Q: A tryptophan sits on a strand of the target, with tyrosines and basic residues nearby. What protein is this, and what is the binder?

A: It is a DUF3788 family protein from a Christensenellaceae bacterium, possibly a single domain, and the binder is a nanobody. All structures and binding effects here are predicted by computation rather than measured.

Q: These are the sequences, numbered sequentially with no antibody scheme.

Target: MEKQLTDSAIYPDSSVIKQALGRHYEWYEKFMAGVSEKGLSAEWRYYNDSKSWLCKVVQKKKTVCWLSVWDTGLMLTFYFTEKTIEGINQLNI

Starting nanobody: QVQLVESGGGLVQPGRSLRLSCAASGYTISDDEVAWYRQAPGKQRELVASIDLVGMTSYADSVKGRFTISRDNGKNTVYLQMNSLKPEDTAVYYCNVVEEDYWGQGTQVTVSS

Predicted structure:
């Protein structure tokens, strides 16, 4: 299992993400469509600690989760607090 | 009443350091993403650095390796350590609690010989 999107100079536009995910790109598209349908937004950002681009999913600027890209697929990471629980519930997962 | 107060700005020579502080009152920032923005005259406000609720940090390319964002939850304060300052770092620096969209009034940083 190897983390992808590790070059801070290469913004992960759709072509970059498709190249990294290959056949798993369909799952990324479905996830992003679901985010949009639920009234959430998404922002790619390079994080110094992970040395990779992560997609931050937000509800009205409140962080819900991060999406990371691996050679084997996608991973969602959640951090539960009183401030994040509403956005997590809106994702319905 | 929520207030964010930036401090630590000033006039310094190129290559020197400054440490900015953003002290919050009326709101506990320990579970929030906090960001530093800067705006130079005639330019758009730009994101400089951020620290999220789990402590992960992100930096603009122009400051990476020179600036460090940190948080002291015991003092309800976020810092920006700015090393190797350049004239292009001259700007008003603003603290922002991203999730609530709270802003401070800003602190001026001027880097000039």
């Amino acid at each position: 299992m190897e983390k992808q999107l590790t070059d801070s100079a290469i913004y992960p536009d759709s072509s970059v993400i498709k190249q990294a995910l290959g056949r798993h790109y369909e799952w990324y598209e479905k996830f992003m469509a679901g985010v949009s349908e639920k009234g959430l937004s998404a922002e790619w950002r390079y994080y110094n600690d992970s040395k990779s681009w992560l997609c931050k999913v937000v509800q009205k600027k409140k962080t819900v989760c991060w999406l990371s890209v691996w050679d084997t697929g996608l991973m969602l990471t959640f951090y539960f607090t009183e401030k994040t629980i509403e956005g997590i519930n809106q994702l319905n997962i | 009443q929520v207030q964010l107060v930036e401090s630590g700005g000033g006039l310094v020579q190129p290559g020197r350091s400054l440490r900015l502080s953003c002290a919050a009152s009326g709101y506990t920032i320990s579970d929030d993403e906090v960001a530093w923005y800067r705006q130079a005259p005639g330019k758009q406000r730009e994101l400089v650095a951020s620290i999220d609720l789990v402590g992960m940090t992100s930096y603009a390319d122009s400051v990476k390796g020179r600036f460090t964002i940190s948080r002291d939850n015991g003092k309800n304060t976020v810092y920006l350590q700015m090393n190797s300052l350049k004239p292009e770092d001259t700007a008003v620096y603003y603290c922002n609690v991203v999730e609530e969209d709270y802003w401070g009034q800003g602190t001026q940083v001027t880097v000039s010989s």

How do they meet?

A: The nanobody's CDR2 covers the target's Tyr47, Trp66 and Tyr79. Acidic residues in CDR1 and CDR3 pair with the target's Arg45, Lys56, Lys61, Lys62 and Lys83.

Q: What do Leu53Ala and Ser58Met do in the binder's CDR2?

A: Predicted binding is reduced. Ala53 keeps the target's Tyr79 but no longer reaches Thr63 or Trp66, and Met58 trades a hydrogen bond to the Tyr46 backbone for contact with Arg45. Either could be responsible, and the starting design remains the current lead.

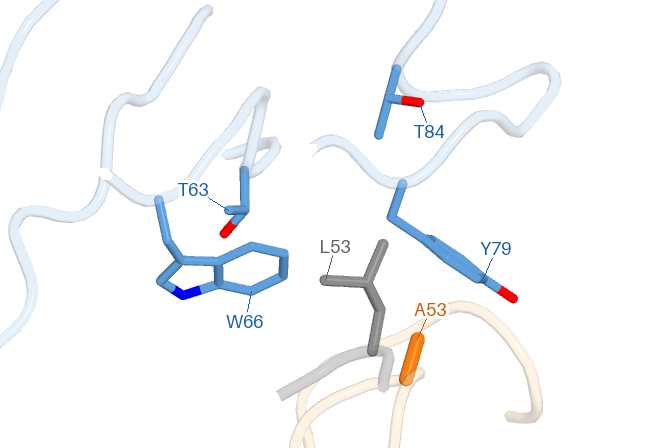
Leu53Ala near target Thr63, Trp66, Tyr79 and Thr84, with the old side chain gray, the new one orange and target residues blue. Dashes in these pictures mark polar contacts in a single prediction; the text counts only contacts that most of the models share.

Q: And Asp52Glu, in the same loop?

A: It is predicted to be beneficial and becomes the current lead. Aspartate only grazes the target's Tyr47 and Trp66. Glutamate lies against both, hydrogen-bonds to Tyr47 and forms salt bridges with Arg45 and Lys56. The extra methylene apparently brings the same charge within reach of its partners.

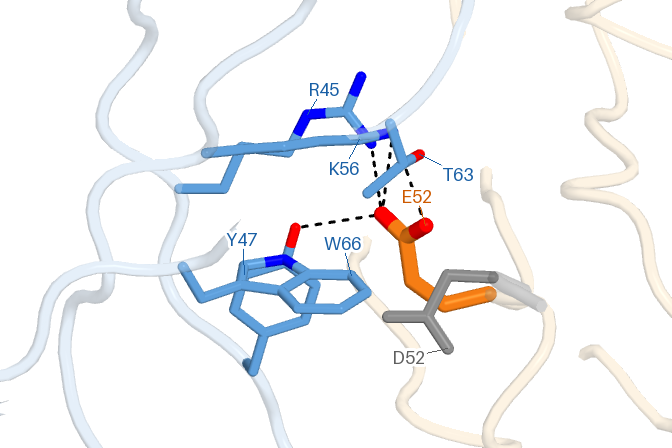
Asp52Glu with target Arg45, Tyr47, Lys56 and Trp66.

Q: How about Ser58Phe with Val98Trp in CDR3?

A: This variant ranks worse and is dropped. Trp98 spreads over the target's Lys56, Val58, Lys61 and Lys62, where valine hardly made contact. But Phe58 keeps only Arg45, losing Tyr47 and the bond to Tyr46. More contact in one place does not guarantee a better design.

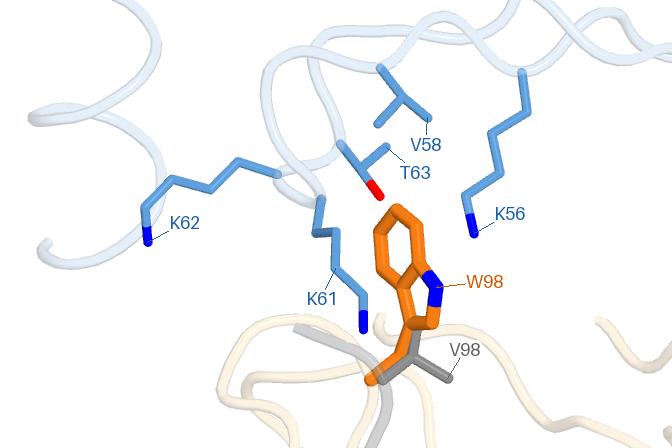
Val98Trp with target Lys56, Val58, Lys61 and Lys62.

Q: What happens with Glu52Asp and Leu53Val?

A: Predicted affinity decreases, so the lead stands. Val53 adds contact with the target's Trp66, but Asp52 loses the salt bridges and the bond to Tyr47. That reversal is the likely cost.

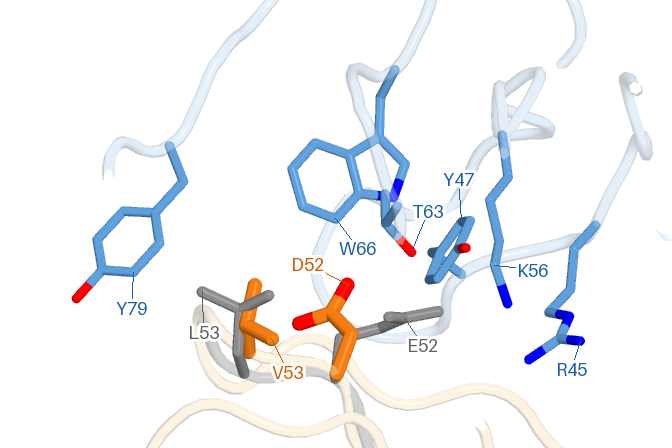
Glu52Asp and Leu53Val with target Arg45, Tyr47, Lys56, Trp66 and Tyr79.

Q: What about Thr28Lys in CDR1?

A: It is predicted to be neutral and is not kept. Neither side chain touches the target consistently, which probably explains the tolerance.

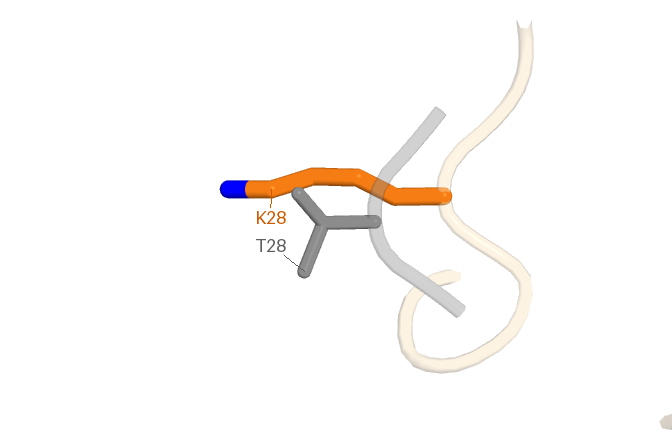
Thr28Lys, with no target residue close enough to draw.

Q: And Leu53Ile with Val98Leu?

A: The pair ranks worse and is set aside. Ile53 meets the target's Tyr79 as leucine does, and Leu98 gains contact with Lys61. The contacts do not explain the decline.

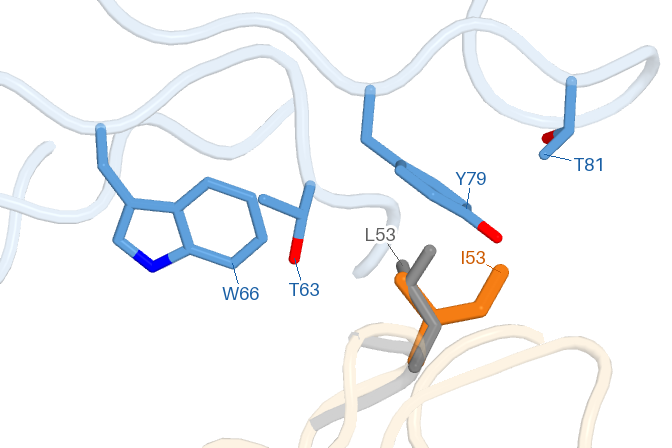
Leu53Ile with target Thr63, Trp66, Tyr79 and Thr81.

Q: What does Val54Ala do in CDR2?

A: Predicted binding is essentially unchanged, and the lead keeps valine. Alanine holds the target's Tyr79 but lets go of Trp66. The binder's Leu53 picks up that contact, perhaps compensating.

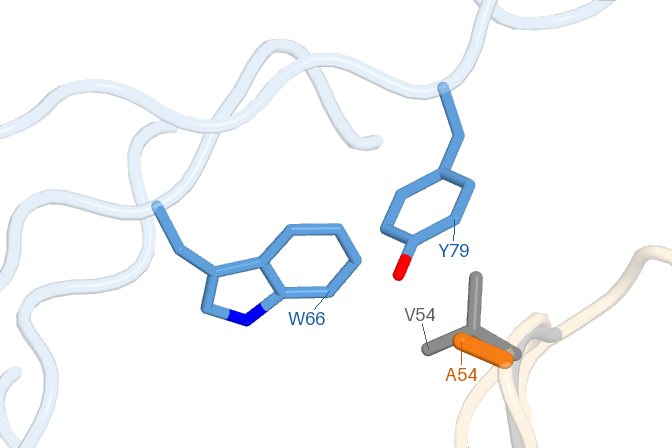
Val54Ala with target Trp66 and Tyr79.

Q: And Ser58Asp?

A: It is predicted to be strongly deleterious and is discarded. Serine rests against the target's Arg45 and Tyr47 and bonds to the Tyr46 backbone, whereas aspartate merely brushes Tyr46. No salt bridge forms with Arg45. A carboxylate may be costly to shield from water here, especially near the binder's own acids.

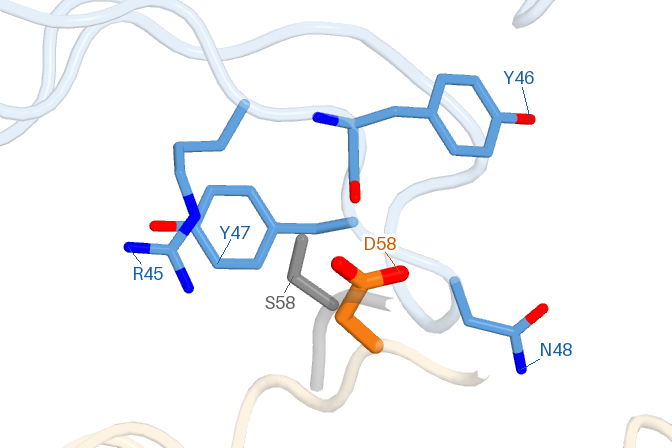
Ser58Asp with target Arg45, Tyr46, Tyr47 and Asn48.

Q: How do Glu52Met and Thr57Lys fare in CDR2?

A: They rank far worse and are not kept. No reliable binding arrangement emerges, so the new contacts are unknown. Methionine cannot make Glu52's salt bridges, and lysine replaces a threonine that hydrogen-bonds to the target's Asn48 and Asp49. Either change could matter.

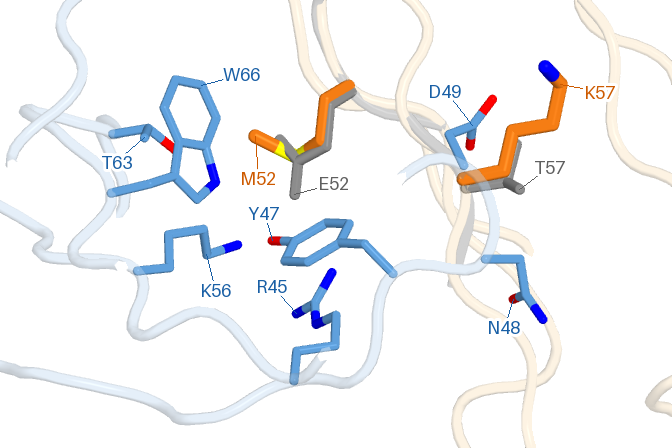
Glu52Met and Thr57Lys with target Arg45, Tyr47, Asn48, Asp49 and Lys56.

Q: What about Gly55Thr in CDR2 with Asp101Val in CDR3?

A: Predicted affinity decreases, leaving the lead as it is. Thr55, like glycine, only skims the target's Asp49, while Val101 forfeits the salt bridge to Lys61. The binder's Glu52 also loses Arg45 and Tyr47, suggesting a shift in CDR2.

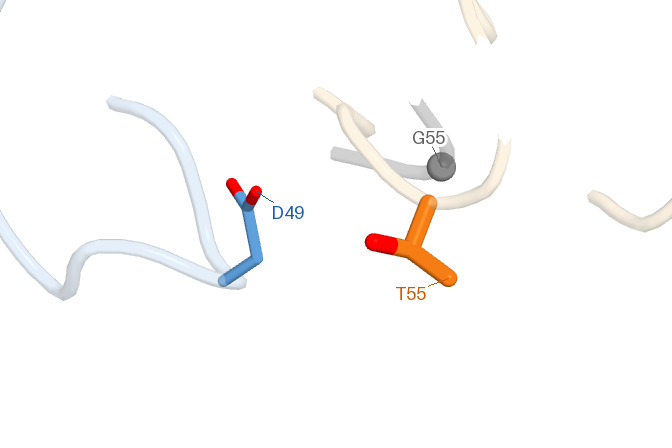
Gly55Thr beside target Asp49.

Q: And Met56Val in CDR2?

A: Predicted binding is greatly reduced, and methionine stays. Its long, flexible side chain nestles against the target's Tyr47, Leu54 and Trp66. With valine, the nanobody cannot be placed with confidence. A short, branched side chain probably cannot fill that hydrophobic space.

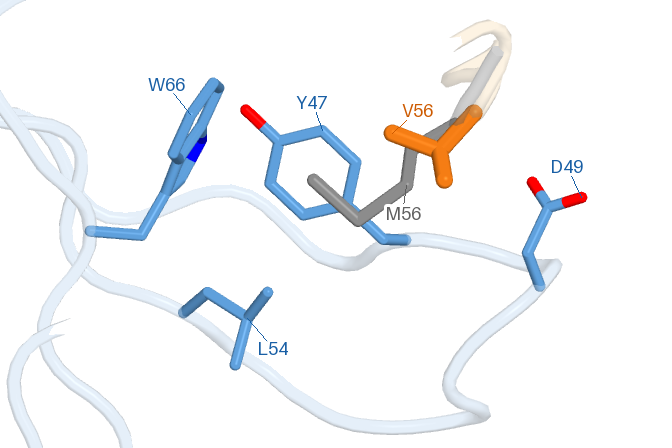
Met56Val with target Tyr47, Asp49, Leu54 and Trp66.

Q: What comes of Glu52Asp with Leu53Gln?

A: This variant ranks far worse and is dropped. Asp52 again loses the salt bridges. Gln53 still touches the target's Tyr79, but the binder's Met56 leaves Leu54 and Trp66. The fall is larger than with Asp52 and Val53, hinting that a polar residue suits position 53 poorly.

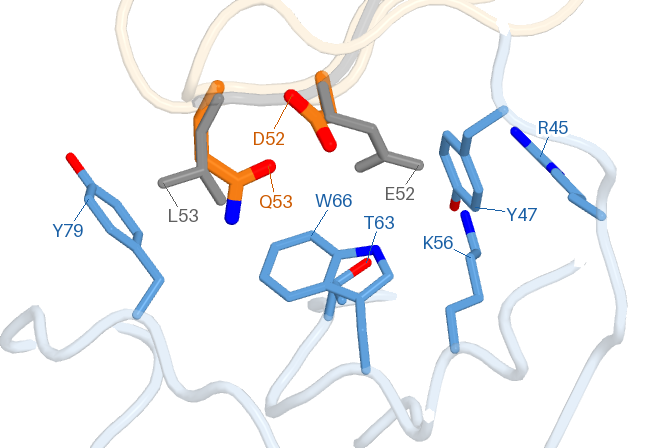
Glu52Asp and Leu53Gln with target Arg45, Tyr47, Lys56, Trp66 and Tyr79.

Q: How does Ser58Ile do?

A: Predicted binding is improved, making this the current lead. Isoleucine gives up the bond to the target's Tyr46 but stays against Arg45 and Tyr47. Nonpolar contact with the ring and the arginine's stalk seems to outweigh that bond. The binder's Leu53 also regains Trp66.

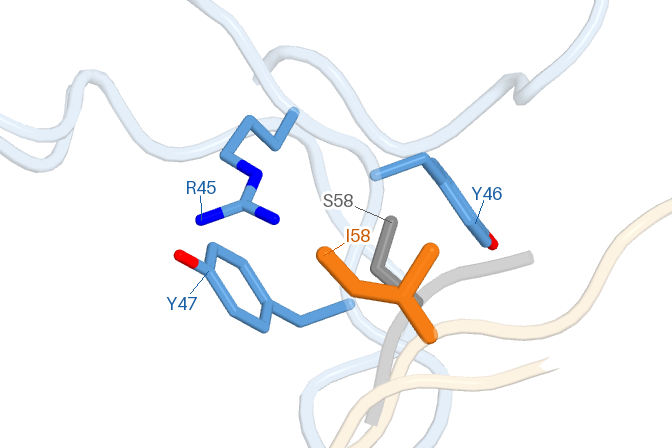
Ser58Ile with target Arg45, Tyr46 and Tyr47.

Q: And Leu53Phe with Ile58Arg?

A: Predicted affinity increases, and both are carried forward. Leucine touches the target's Thr63 and Trp66, while the broader phenylalanine spans Thr63, Tyr79, Thr81 and Thr84. Arg58 preserves contact with Arg45 and Tyr47, despite bringing like charges together. The ring may supply the gain, but neither substitution is tested alone.

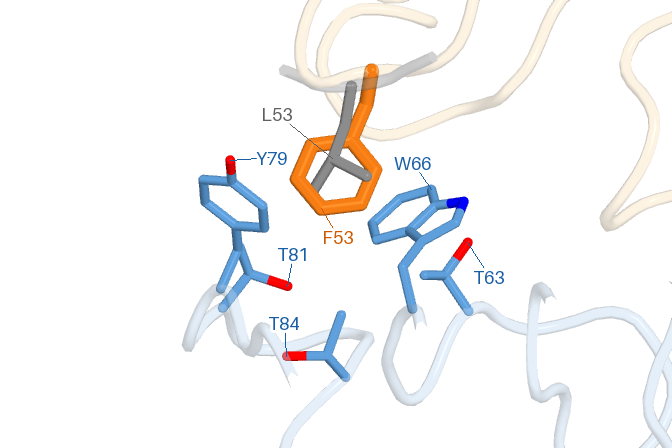
Leu53Phe with target Thr63, Trp66, Tyr79, Thr81 and Thr84.

Q: What about Asp31Leu in CDR1 with Tyr59Ser in CDR2?

A: Together they are predicted to be beneficial and give the current lead. Asp31 has only glancing contact with the target's Lys83, whereas leucine lies along Thr81, Glu82 and Lys83. Ser59 hydrogen-bonds to Asn48, which tyrosine simply leaned against, and the binder's Thr57 adds a bond there too. Either substitution could contribute.

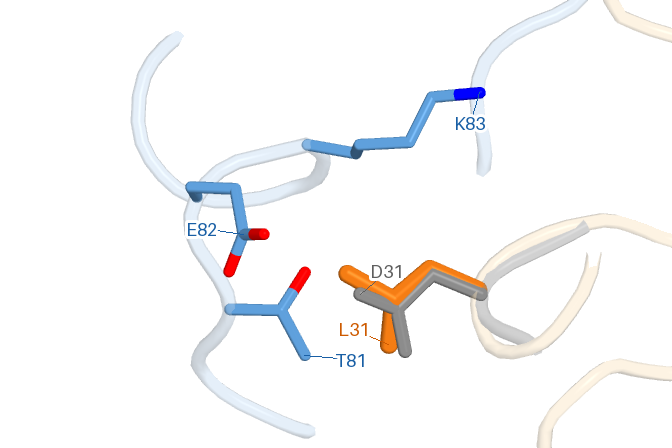
Asp31Leu with target Thr81, Glu82 and Lys83.

Q: And Glu33Ala in CDR1 with Asp101Asn?

A: The variant ranks far worse and is not kept. Glu33's salt bridges to the target's Arg45 and Lys56 vanish, as does Asp101's to Lys61. The nanobody settles differently, with Ala33 against Tyr79 and Asn101 making no lasting contact. These charges probably help orient it.

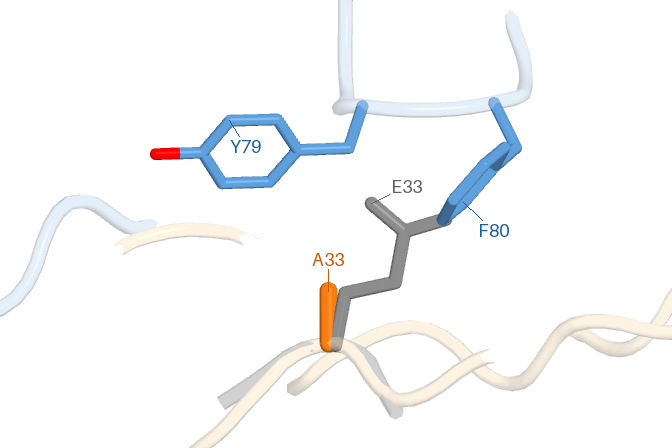
Glu33Ala with target Tyr79 and Phe80, the old binder overlaid on the new pose.

Q: Which design is best overall?

A: The one carrying Asp31Leu, Asp52Glu, Leu53Phe, Ser58Arg and Tyr59Ser. It ranks far better than the start, with a confidently predicted interface.

Its sequence: QVQLVESGGGLVQPGRSLRLSCAASGYTISLDEVAWYRQAPGKQRELVASIEFVGMTRSADSVKGRFTISRDNGKNTVYLQMNSLKPEDTAVYYCNVVEEDYWGQGTQVTVSS

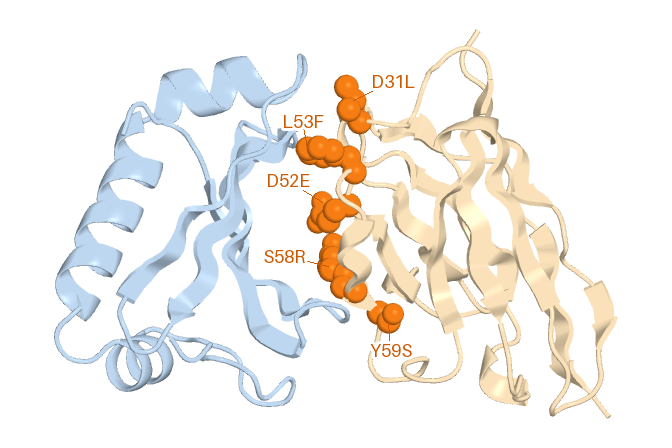
The final complex, with the target pale blue, the binder pale orange and side chains that differ from the start as orange spheres.

Q: What does this target want from a binder?

A: The predictions favor acids that reach its basic residues: glutamate at binder position 52 for Arg45 and Lys56, probably supported by Glu33, and Asp101 for Lys61. They favor Met56 against the target's Tyr47, Leu54 and Trp66, and isoleucine over serine at binder position 58, where arginine also features in the best design. On evidence from paired substitutions, they favor an aromatic ring at 53, leucine at 31 and serine at 59, with Thr57 retained beside the target's Asn48 and Asp49. Binder positions 28 and 54 tolerate the changes tried. The predictions argue against shortening Glu52 or Met56, placing aspartate at 58, or removing the acids that pair with the target.